Engineer: The target is a UspA domain-containing protein from Cnidaria: MASKGNLNLLCVDGSSHSDRAFEWYSSHYHREGDRIGICTIHEIPYVPMGLYEDGLMLSEAAYPQLLNDSVNKSKEICETFKQRCLDIAKVNPEIYCITAEDSVGNTICKVAKDNNASTIIIGQRGLGAIRRTLLGSVSDYVVHHSHIPTIVVPATQ

The starting binder is a nanobody, numbered sequentially along its chain: QVQLVESGGGLVQAGDSLRLSCAASGRTSSTYSMGWFRQALGKEREFVAVIYWGGGSTYYTDSVKGRFTISRDNAKNTVYLQMNSLKPEDTAVYYCARADWYWNGLIDHPNVYDYWGQGTQVTVSS

Here is the predicted structure of the unmutated complex.
Amino acid sequence: MASKGNLNLLCVDGSSHSDRAFEWYSSHYHREGDRIGICTIHEIPYVPMGLYEDGLMLSEAAYPQLLNDSVNKSKEICETFKQRCLDIAKVNPEIYCITAEDSVGNTICKVAKDNNASTIIIGQRGLGAIRRTLLGSVSDYVVHHSHIPTIVVPATQ
Amino acid sequence: QVQLVESGGGLVQAGDSLRLSCAASGRTSSTYSMGWFRQALGKEREFVAVIYWGGGSTYYTDSVKGRFTISRDNAKNTVYLQMNSLKPEDTAVYYCARADWYWNGLIDHPNVYDYWGQGTQVTVSS
Repeated sequence: MASKGNLNLLCVDGSSHSDRAFEWYSSHYHREGDRIGICTIHEIPYVPMGLYEDGLMLSEAAYPQLLNDSVNKSKEICETFKQRCLDIAKVNPEIYCITAEDSVGNTICKVAKDNNASTIIIGQRGLGAIRRTLLGSVSDYVVHHSHIPTIVVPATQ
Repeated sequence: QVQLVESGGGLVQAGDSLRLSCAASGRTSSTYSMGWFRQALGKEREFVAVIYWGGGSTYYTDSVKGRFTISRDNAKNTVYLQMNSLKPEDTAVYYCARADWYWNGLIDHPNVYDYWGQGTQVTVSS
């Protein structure tokens, strides 16, 4: 009988929250034989109306570079976590870089469902001076809508 | 760390078929997006087709739909572009491109792809 390891999908965005989620996962949850999915969501850059000067359309002059920069940032996130998976977990990860069609949360849910993820691991937003933890909008959405076991790694242990 | 080698280009007449191959070597990911771009003389490089790992979803630029088919052989780490009913407008250098992740969205943006082959010339005479 062929068997597949569980796919644990780590949702990352290059923030300290994502770093902490990966550190927790690799130290506490990762098991021999597990597959690691690194999921980052690329958002199309927003161009505010206040950037237009002298009647020029910013999107015609600057937008290609803004888009290029956003793509490069997503690649850097993917490469960073790929290397961490290789170095720390000794696993060559599956990498999903998905351009969001509507929302980040919904996109994560689709990736997890389409790839039969066993578990979603996601960091939460910290609330600074407030000791109680509120889920960020993305982690809150994923917990409520993915219907997949989800681990939310808090900003503090 | 990944090298891509295209083959299968050449000179053909309108209406003919060609099959391009792109063999990937080196340290490859289990997930990928792999596809073809082309560049005609004096023009910008344009998207042709892409295939993803897993279910093998495929996407094509409109001008080649129904004529070109992208496929893969994961055991050989190779992607193919079957080009049927070739037209003089298909004349270009064809480049293989690969990203070592599943990238859905912006498939026509060359910067999404991390690795590129050196290109193979396809010339279609009328």

Analyst: All structures and binding outcomes here are computed predictions, not assay results.

Engineer: The first variant has threonine in place of Ser30, phenylalanine in place of Tyr102 and glutamate in place of Leu106. In CDR3, Tyr102 pairs backbones with the target's Ile95 and Cys97 and rests on Tyr96, while Leu106 skims His42, Leu67, Val71 and Thr99. Ser30, in CDR1, grazes target residues 92–94. Is predicted binding more or less avid?

Analyst: Much less avid in the prediction, with no reliable placement. A charge beside that largely nonpolar patch may be costly, though the edits cannot be separated.

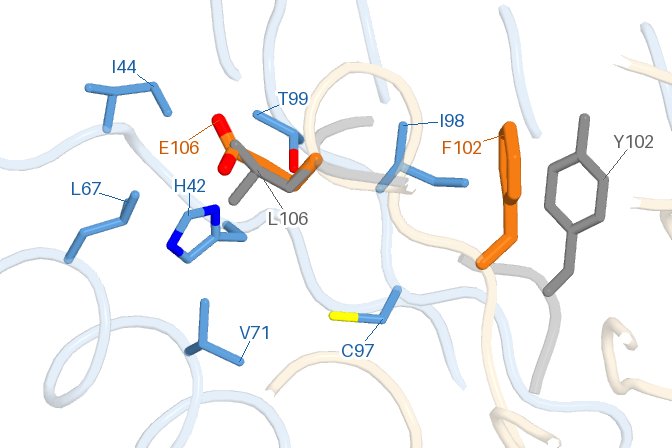
Phe102 and Glu106 near the target's His42, Val71 and Ile98, overlaid on the earlier pose, with old side chains gray, new ones orange and target residues blue. Each close-up shows one of several predicted models, with close polar atoms joined by dashes; the text follows the consensus of the predictions, so the two can differ.

Engineer: Next come tyrosine in place of Leu106 and phenylalanine in place of Asn111, which touches the target's helix at Asn68 and Val71 and hydrogen-bonds to Asn72 and Lys75. Does that reduce binding?

Analyst: Yes, it is predicted to, and the pose is uncertain. Phenylalanine cannot replace the amide's hydrogen bond, which may contribute.

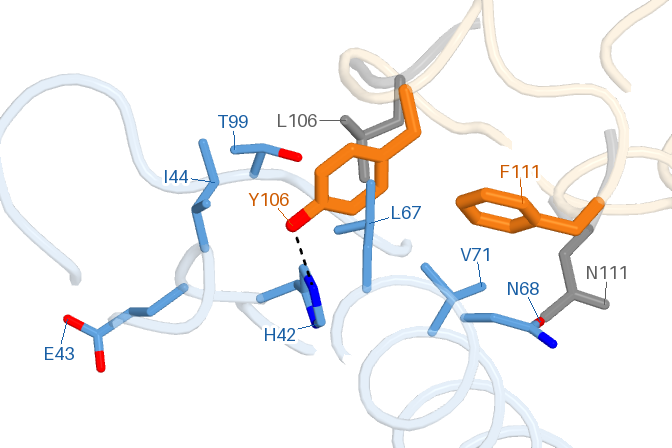
Tyr106 and Phe111 with the target's His42, Asn68 and Val71.

Engineer: Take glycine in place of Arg27, which has no lasting target contact, and tyrosine in place of Trp101, which lies against the target's Lys75, Cys78 and Ile95. Is weaker binding predicted?

Analyst: No, better binding is predicted, and this becomes the current lead. Tyr101 meets Cys78, Ile95 and Cys97 and hydrogen-bonds to Glu79, while the binder's Val112 gains a backbone bond to Lys75. Gly27 makes no contact, so the likelier cause is a ring that covers nonpolar residues while offering a hydroxyl to the acid.

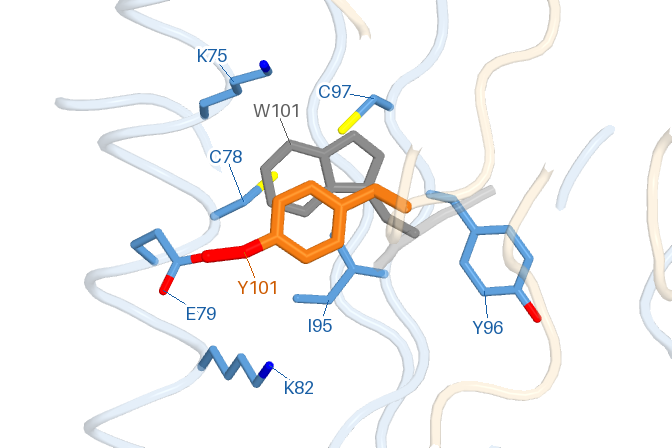
Tyr101 with the target's Cys78, Glu79, Ile95 and Cys97.

Engineer: Now arginine returns in place of Gly27, with isoleucine in place of Tyr102, whose ring here covers the target's Tyr96 and Ile98. Is binding more or less avid?

Analyst: Less avid, the prediction suggests. Arg27 engages nothing. Ile102 keeps the backbone pairing and Tyr96 but loses Ile98, perhaps for lack of reach.

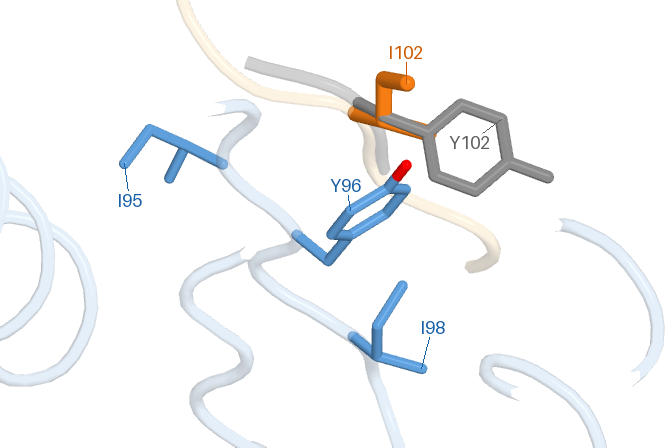
Ile102 with the target's Ile95, Tyr96 and Ile98.

Engineer: Does binding fall with tyrosine in place of the loosely engaged Leu106 and asparagine in place of His109, which bonds to the target's Asn68 and touches Val71?

Analyst: Yes, a drop is predicted. Tyr106 hydrogen-bonds to His42 and settles against Leu67 and Val71, while Asn109 keeps Asn68 but loses Val71. The added contacts bring no net benefit, and the cause is unclear.

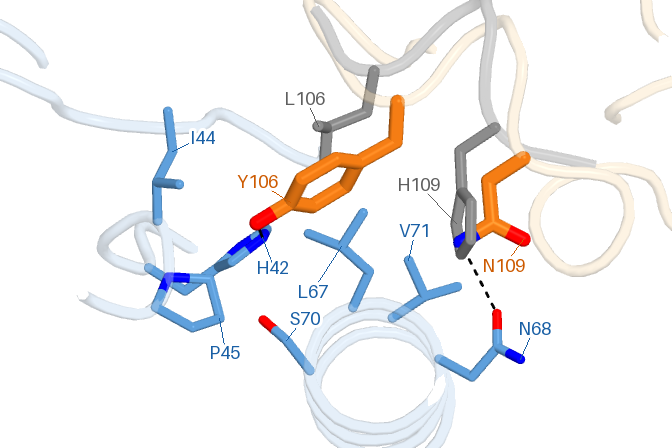
Tyr106 and Asn109 with the target's His42, Leu67, Asn68 and Val71.

Engineer: Consider valine in place of Trp103, which spans the target's His42, Val71, Lys75 and Cys97, and glutamate in place of Asn111, the partner of Asn72. Is weaker binding expected than for the current lead?

Analyst: Yes, far weaker binding is predicted, without a dependable pose. Valine is probably too small to bridge helix and strand, though the glutamate may also hurt.

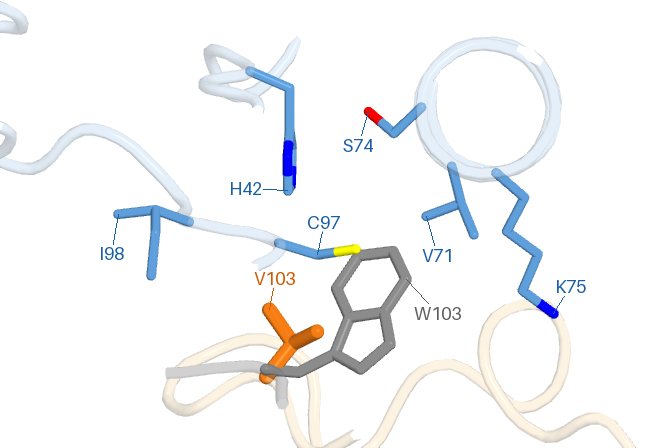
Val103, overlaid on the earlier pose, with the target's His42, Val71 and Cys97.

Engineer: Next are serine in place of Thr28, tyrosine in place of Asn104 and arginine in place of Tyr113. Asn104 touches the target's Ile98 and bonds to Thr99's backbone; Thr28 only brushes Asn92, and Tyr113 Lys75. More avid or less?

Analyst: Much less, as modelled, and the binder finds no clear position. A ring might crowd the strand, or arginine might repel Lys75.

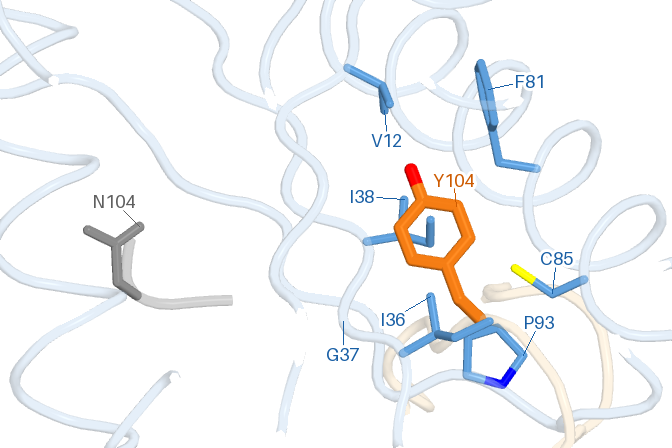
Tyr104, overlaid on the earlier pose, with the target's Ile38, Phe81 and Pro93.

Engineer: What about threonine in place of Tyr102, valine in place of Leu106 and leucine in place of Val112? Tyr102 lines the target strand, Leu106 is loosely engaged, and Val112 contacts Val71 and Lys75. Is binding reduced?

Analyst: Yes, sharply in the prediction, leaving no trustworthy pose. Losing the ring over Tyr96 and Ile98 is one plausible contributor.

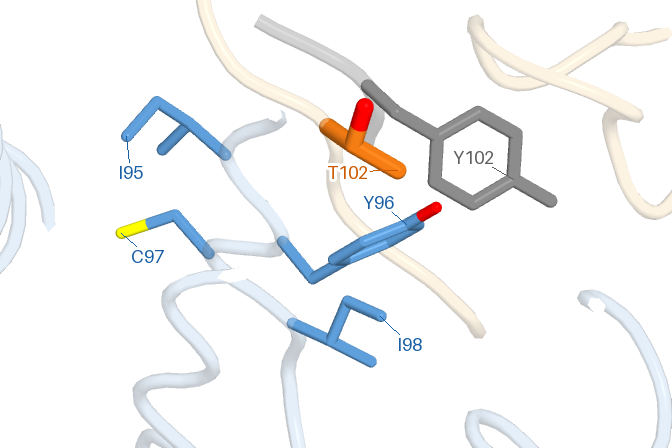
Thr102 with the target's Tyr96 and Ile98.

Engineer: Suppose we have methionine in place of both Tyr101 and Asn104, and tyrosine in place of Asn111. The old side chains bond to the target's Glu79, Thr99 and Asn72 respectively. Is weaker binding expected?

Analyst: No, comparable binding is expected, and the current lead stays. Met101 meets Lys75, Cys78 and Ile95. Met104 pairs backbones with Cys97 and Thr99 and reaches Ile98 and the target's Val111. The binder's Tyr111 touches Asn68 and keeps the backbone bond to Lys75. Nonpolar contact and backbone pairing may offset the lost side-chain bonds.

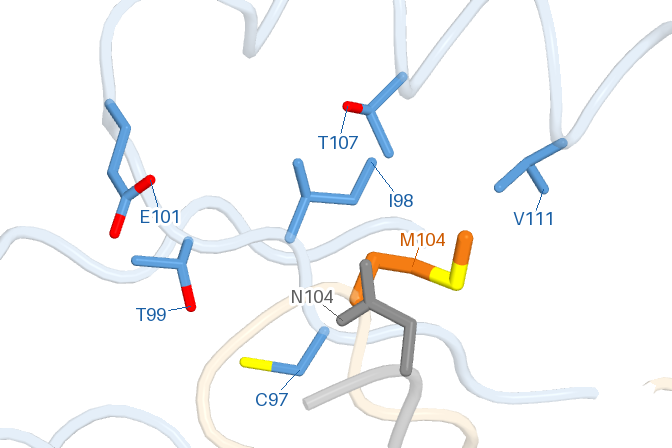
Met104 with the target's Cys97, Ile98, Thr99 and Val111.

Engineer: Now we have serine in place of Gly54, a CDR2 residue without stable contact, and valine in place of His109, the partner of the target's Asn68 and Val71. Is binding more or less avid?

Analyst: More avid, by prediction, making this the current lead. Ser54 engages nothing, Val109 only grazes Asn68 and Val71, and the binder's Asn111 loses Val71. The contacts don't explain the gain, but histidine's hydrogen bond appears dispensable.

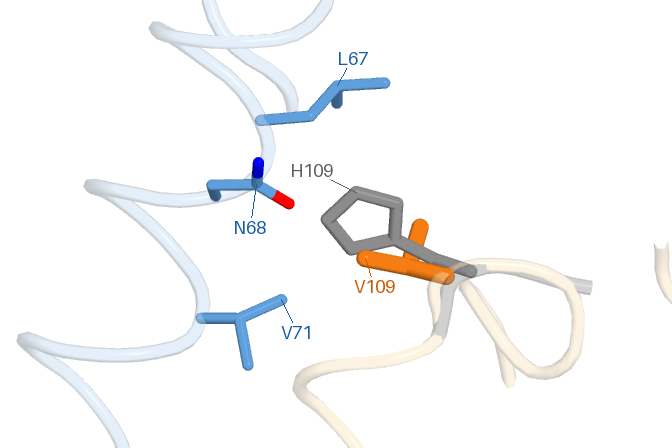
Val109 with the target's Leu67, Asn68 and Val71.

Engineer: Do serine in place of Asn111, now holding the target's Lys75 through its backbone, and alanine in place of Tyr113, which skims that lysine, reduce binding?

Analyst: Yes, they are predicted to. Ser111 keeps that bond and adds contacts with Asn68 and Val71, and Ala113 still skims Lys75. Perhaps the tyrosine supports the loop's shape, but the contacts offer no explanation.

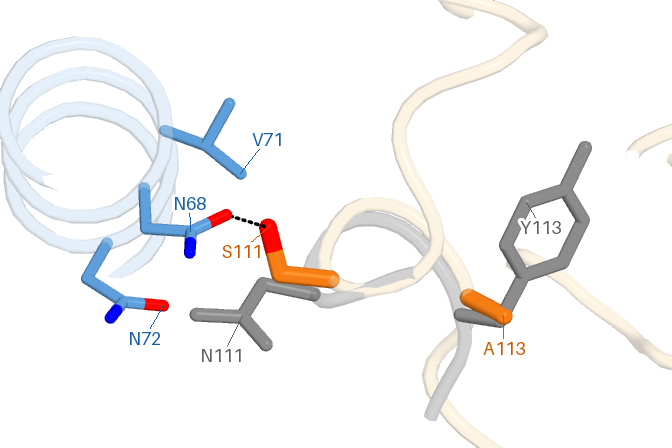
Ser111 and Ala113 with the target's Asn68, Val71 and Asn72.

Engineer: Take arginine in place of Gly27, glutamine in place of Asp108 and leucine in place of Val109. Of the old residues, only Val109 touches the target, lightly. Is weaker binding predicted for this variant?

Analyst: No, stronger binding is predicted, and all these edits enter the current lead. Leu109 reaches the target's Leu67, Leu106 closes onto Val71, and Asn111 gains hydrogen bonds to Asn68. The longer nonpolar side chain may seat the loop against the helix, though Arg27 and Gln108 could help without making contact.

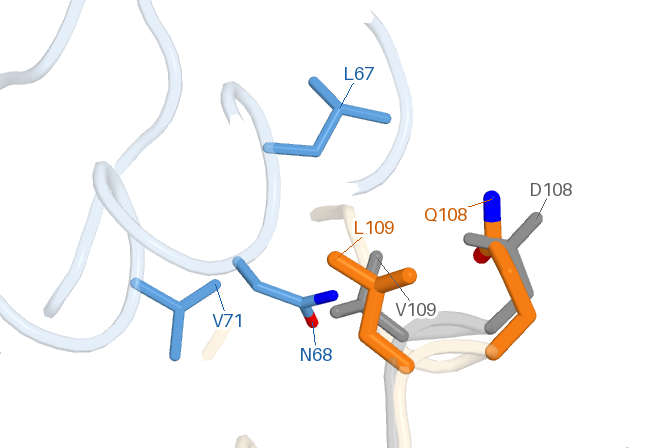
Gln108 and Leu109 with the target's Leu67, Asn68 and Val71.

Engineer: With aspartate in place of Asn104, beside the target's Ile98 and Thr99, and arginine in place of Tyr113, near Lys75, is binding more or less avid?

Analyst: Far less, it seems from the prediction, with no settled pose. Aspartate cannot donate a side-chain hydrogen bond and puts charge where neutral methionine appears tolerated. Arg113, shared with an earlier steep drop, is also suspect.

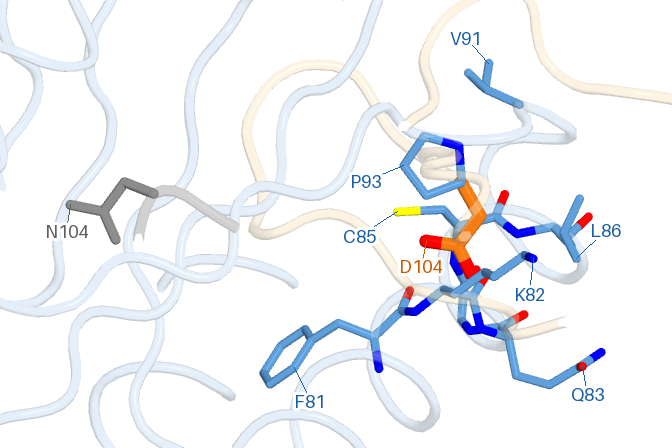
Asp104, overlaid on the earlier pose, with the target's Phe81, Lys82 and Cys85.

Engineer: Next come tryptophan in place of Tyr102, alanine in place of Leu106 and isoleucine in place of Leu109. Tyr102 covers the target's Tyr96 and Ile98, Leu106 now nestles against His42, Ile44 and Val71, and Leu109 meets Leu67. Does binding fall?

Analyst: Yes, a large fall is predicted. Trp102 keeps the strand contacts and Ile109 touches Leu67 and Val71, but Ala106 loses His42 and Ile44, and Asn111 lets go of Asn68. The loop probably fits that side of the site less snugly.

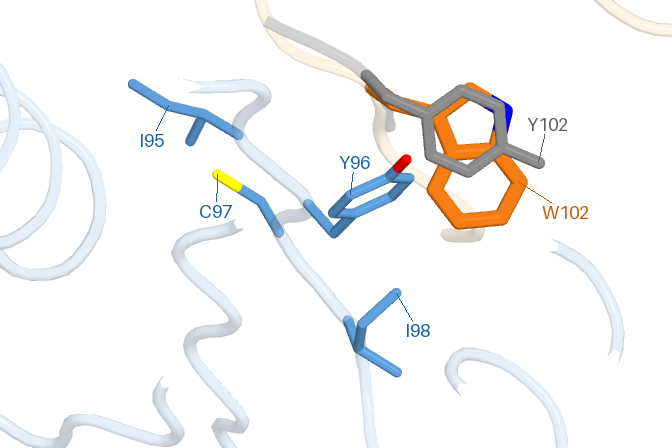
Trp102 with the target's Tyr96 and Ile98.

Engineer: Consider aspartate in place of both Tyr101 and Asn111, and tyrosine in place of Leu109. Tyr101 bonds to the target's Glu79, Asn111 to Asn68 and Asn72, and Leu109 touches Leu67. Is weaker binding to be expected?

Analyst: Yes, much weaker binding is expected, and no convincing pose emerges. Asp101 would give up nonpolar contact and could repel Glu79, although the other edits may share responsibility.

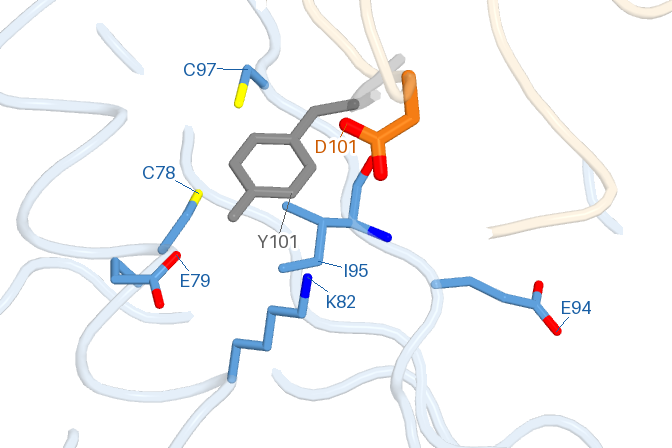
Asp101, overlaid on the earlier pose, with the target's Cys78, Glu79 and Ile95.

Engineer: What of glutamate in place of Tyr102, over the target's Tyr96 and Ile98, and phenylalanine in place of Leu106, against His42, Ile44 and Val71? More avid or less?

Analyst: Much less avid, as computed. Glu102 keeps the backbone pairing but loses Ile98. Phe106 meets Ile44, Leu67 and Val71, and both it and Trp103 lack contact with His42. Backbone pairing alone seems insufficient, and the ring may displace its neighbor.

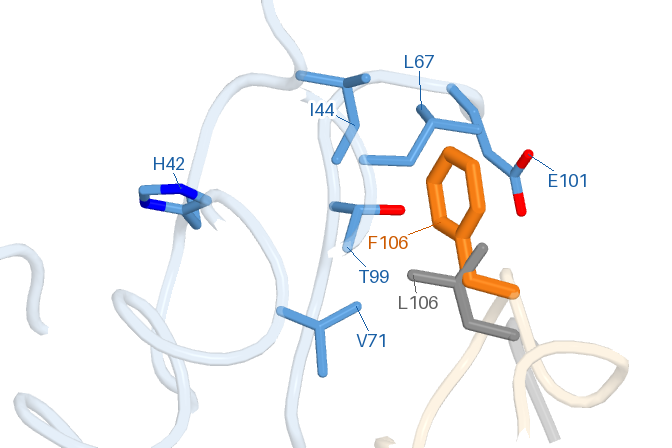
Phe106 with the target's His42, Ile44, Leu67 and Val71.

Engineer: Is binding reduced by alanine in place of Trp103, lying between the target's helix and Cys97, and proline in place of Tyr113, at the fringe by Lys75?

Analyst: Yes, the predicted loss is large, and the placement unreliable. Alanine probably leaves a gap, and proline could distort the loop.

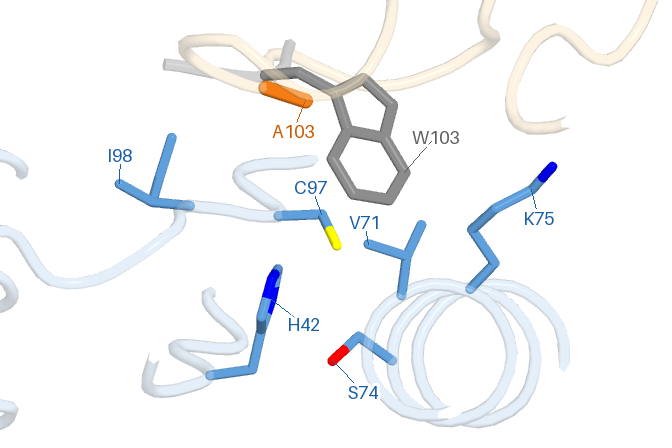
Ala103, overlaid on the earlier pose, with the target's His42, Val71, Ser74 and Cys97.

Engineer: Take phenylalanine in place of Leu106 and glycine in place of Leu109. These leucines cover the target's His42, Ile44, Val71 and Leu67 between them. Is weaker binding expected here?

Analyst: Yes, far weaker binding is predicted, with no well-defined pose. Glycine removes the side chain that meets Leu67 and may loosen the loop, while Phe106 may again fit poorly.

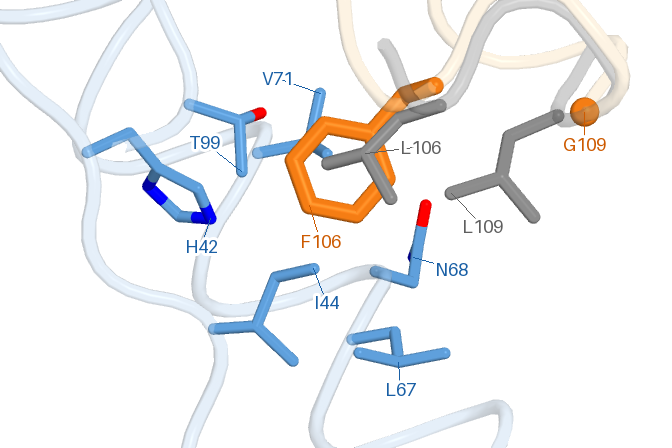
Phe106 and Gly109 with the target's His42, Ile44, Leu67 and Val71.

Engineer: Which design comes out best?

Analyst: The one carrying Ser54, Tyr101, Gln108 and Leu109, with Arg27 restored: QVQLVESGGGLVQAGDSLRLSCAASGRTSSTYSMGWFRQALGKEREFVAVIYWSGGSTYYTDSVKGRFTISRDNAKNTVYLQMNSLKPEDTAVYYCARADYYWNGLIQLPNVYDYWGQGTQVTVSS

It is predicted to bind far better than the start, with moderate confidence in the interface.

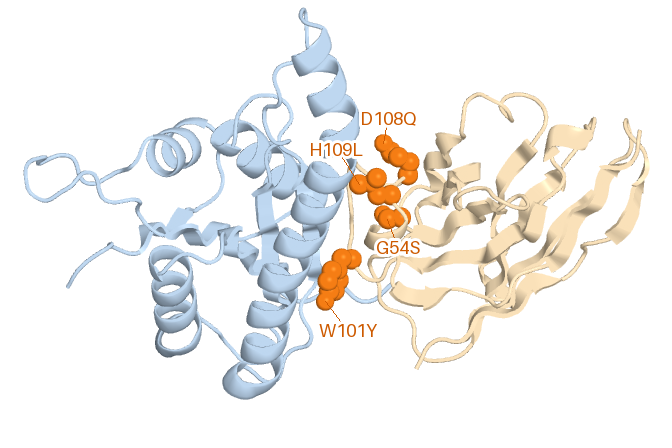
The final complex, target pale blue and binder pale orange, with side chains that differ from the start as orange spheres.

Engineer: What does this target want from a binder?

Analyst: The predictions favor a CDR3 that pairs with the target's Ile95–Thr99 strand and leans on the neighboring helix. In the binder, they favor tyrosine at 101 to reach Glu79, tyrosine at 102 over Tyr96 and Ile98, tryptophan at 103 between helix and strand, and a neutral residue at 104. Leucines at 106 and 109 suit the patch around the target's Ile44, Leu67 and Val71. The binder's Asn111 bonds to Asn68 and Asn72, while the backbones of 111 and 112 and a salt bridge from Asp114 hold Lys75.

They disfavor acids at 101, 102, 104, 106 and 111, a small residue at 103, rings at 106 and replacing Tyr113. Because the edits come in combinations, each of these preferences remains an inference.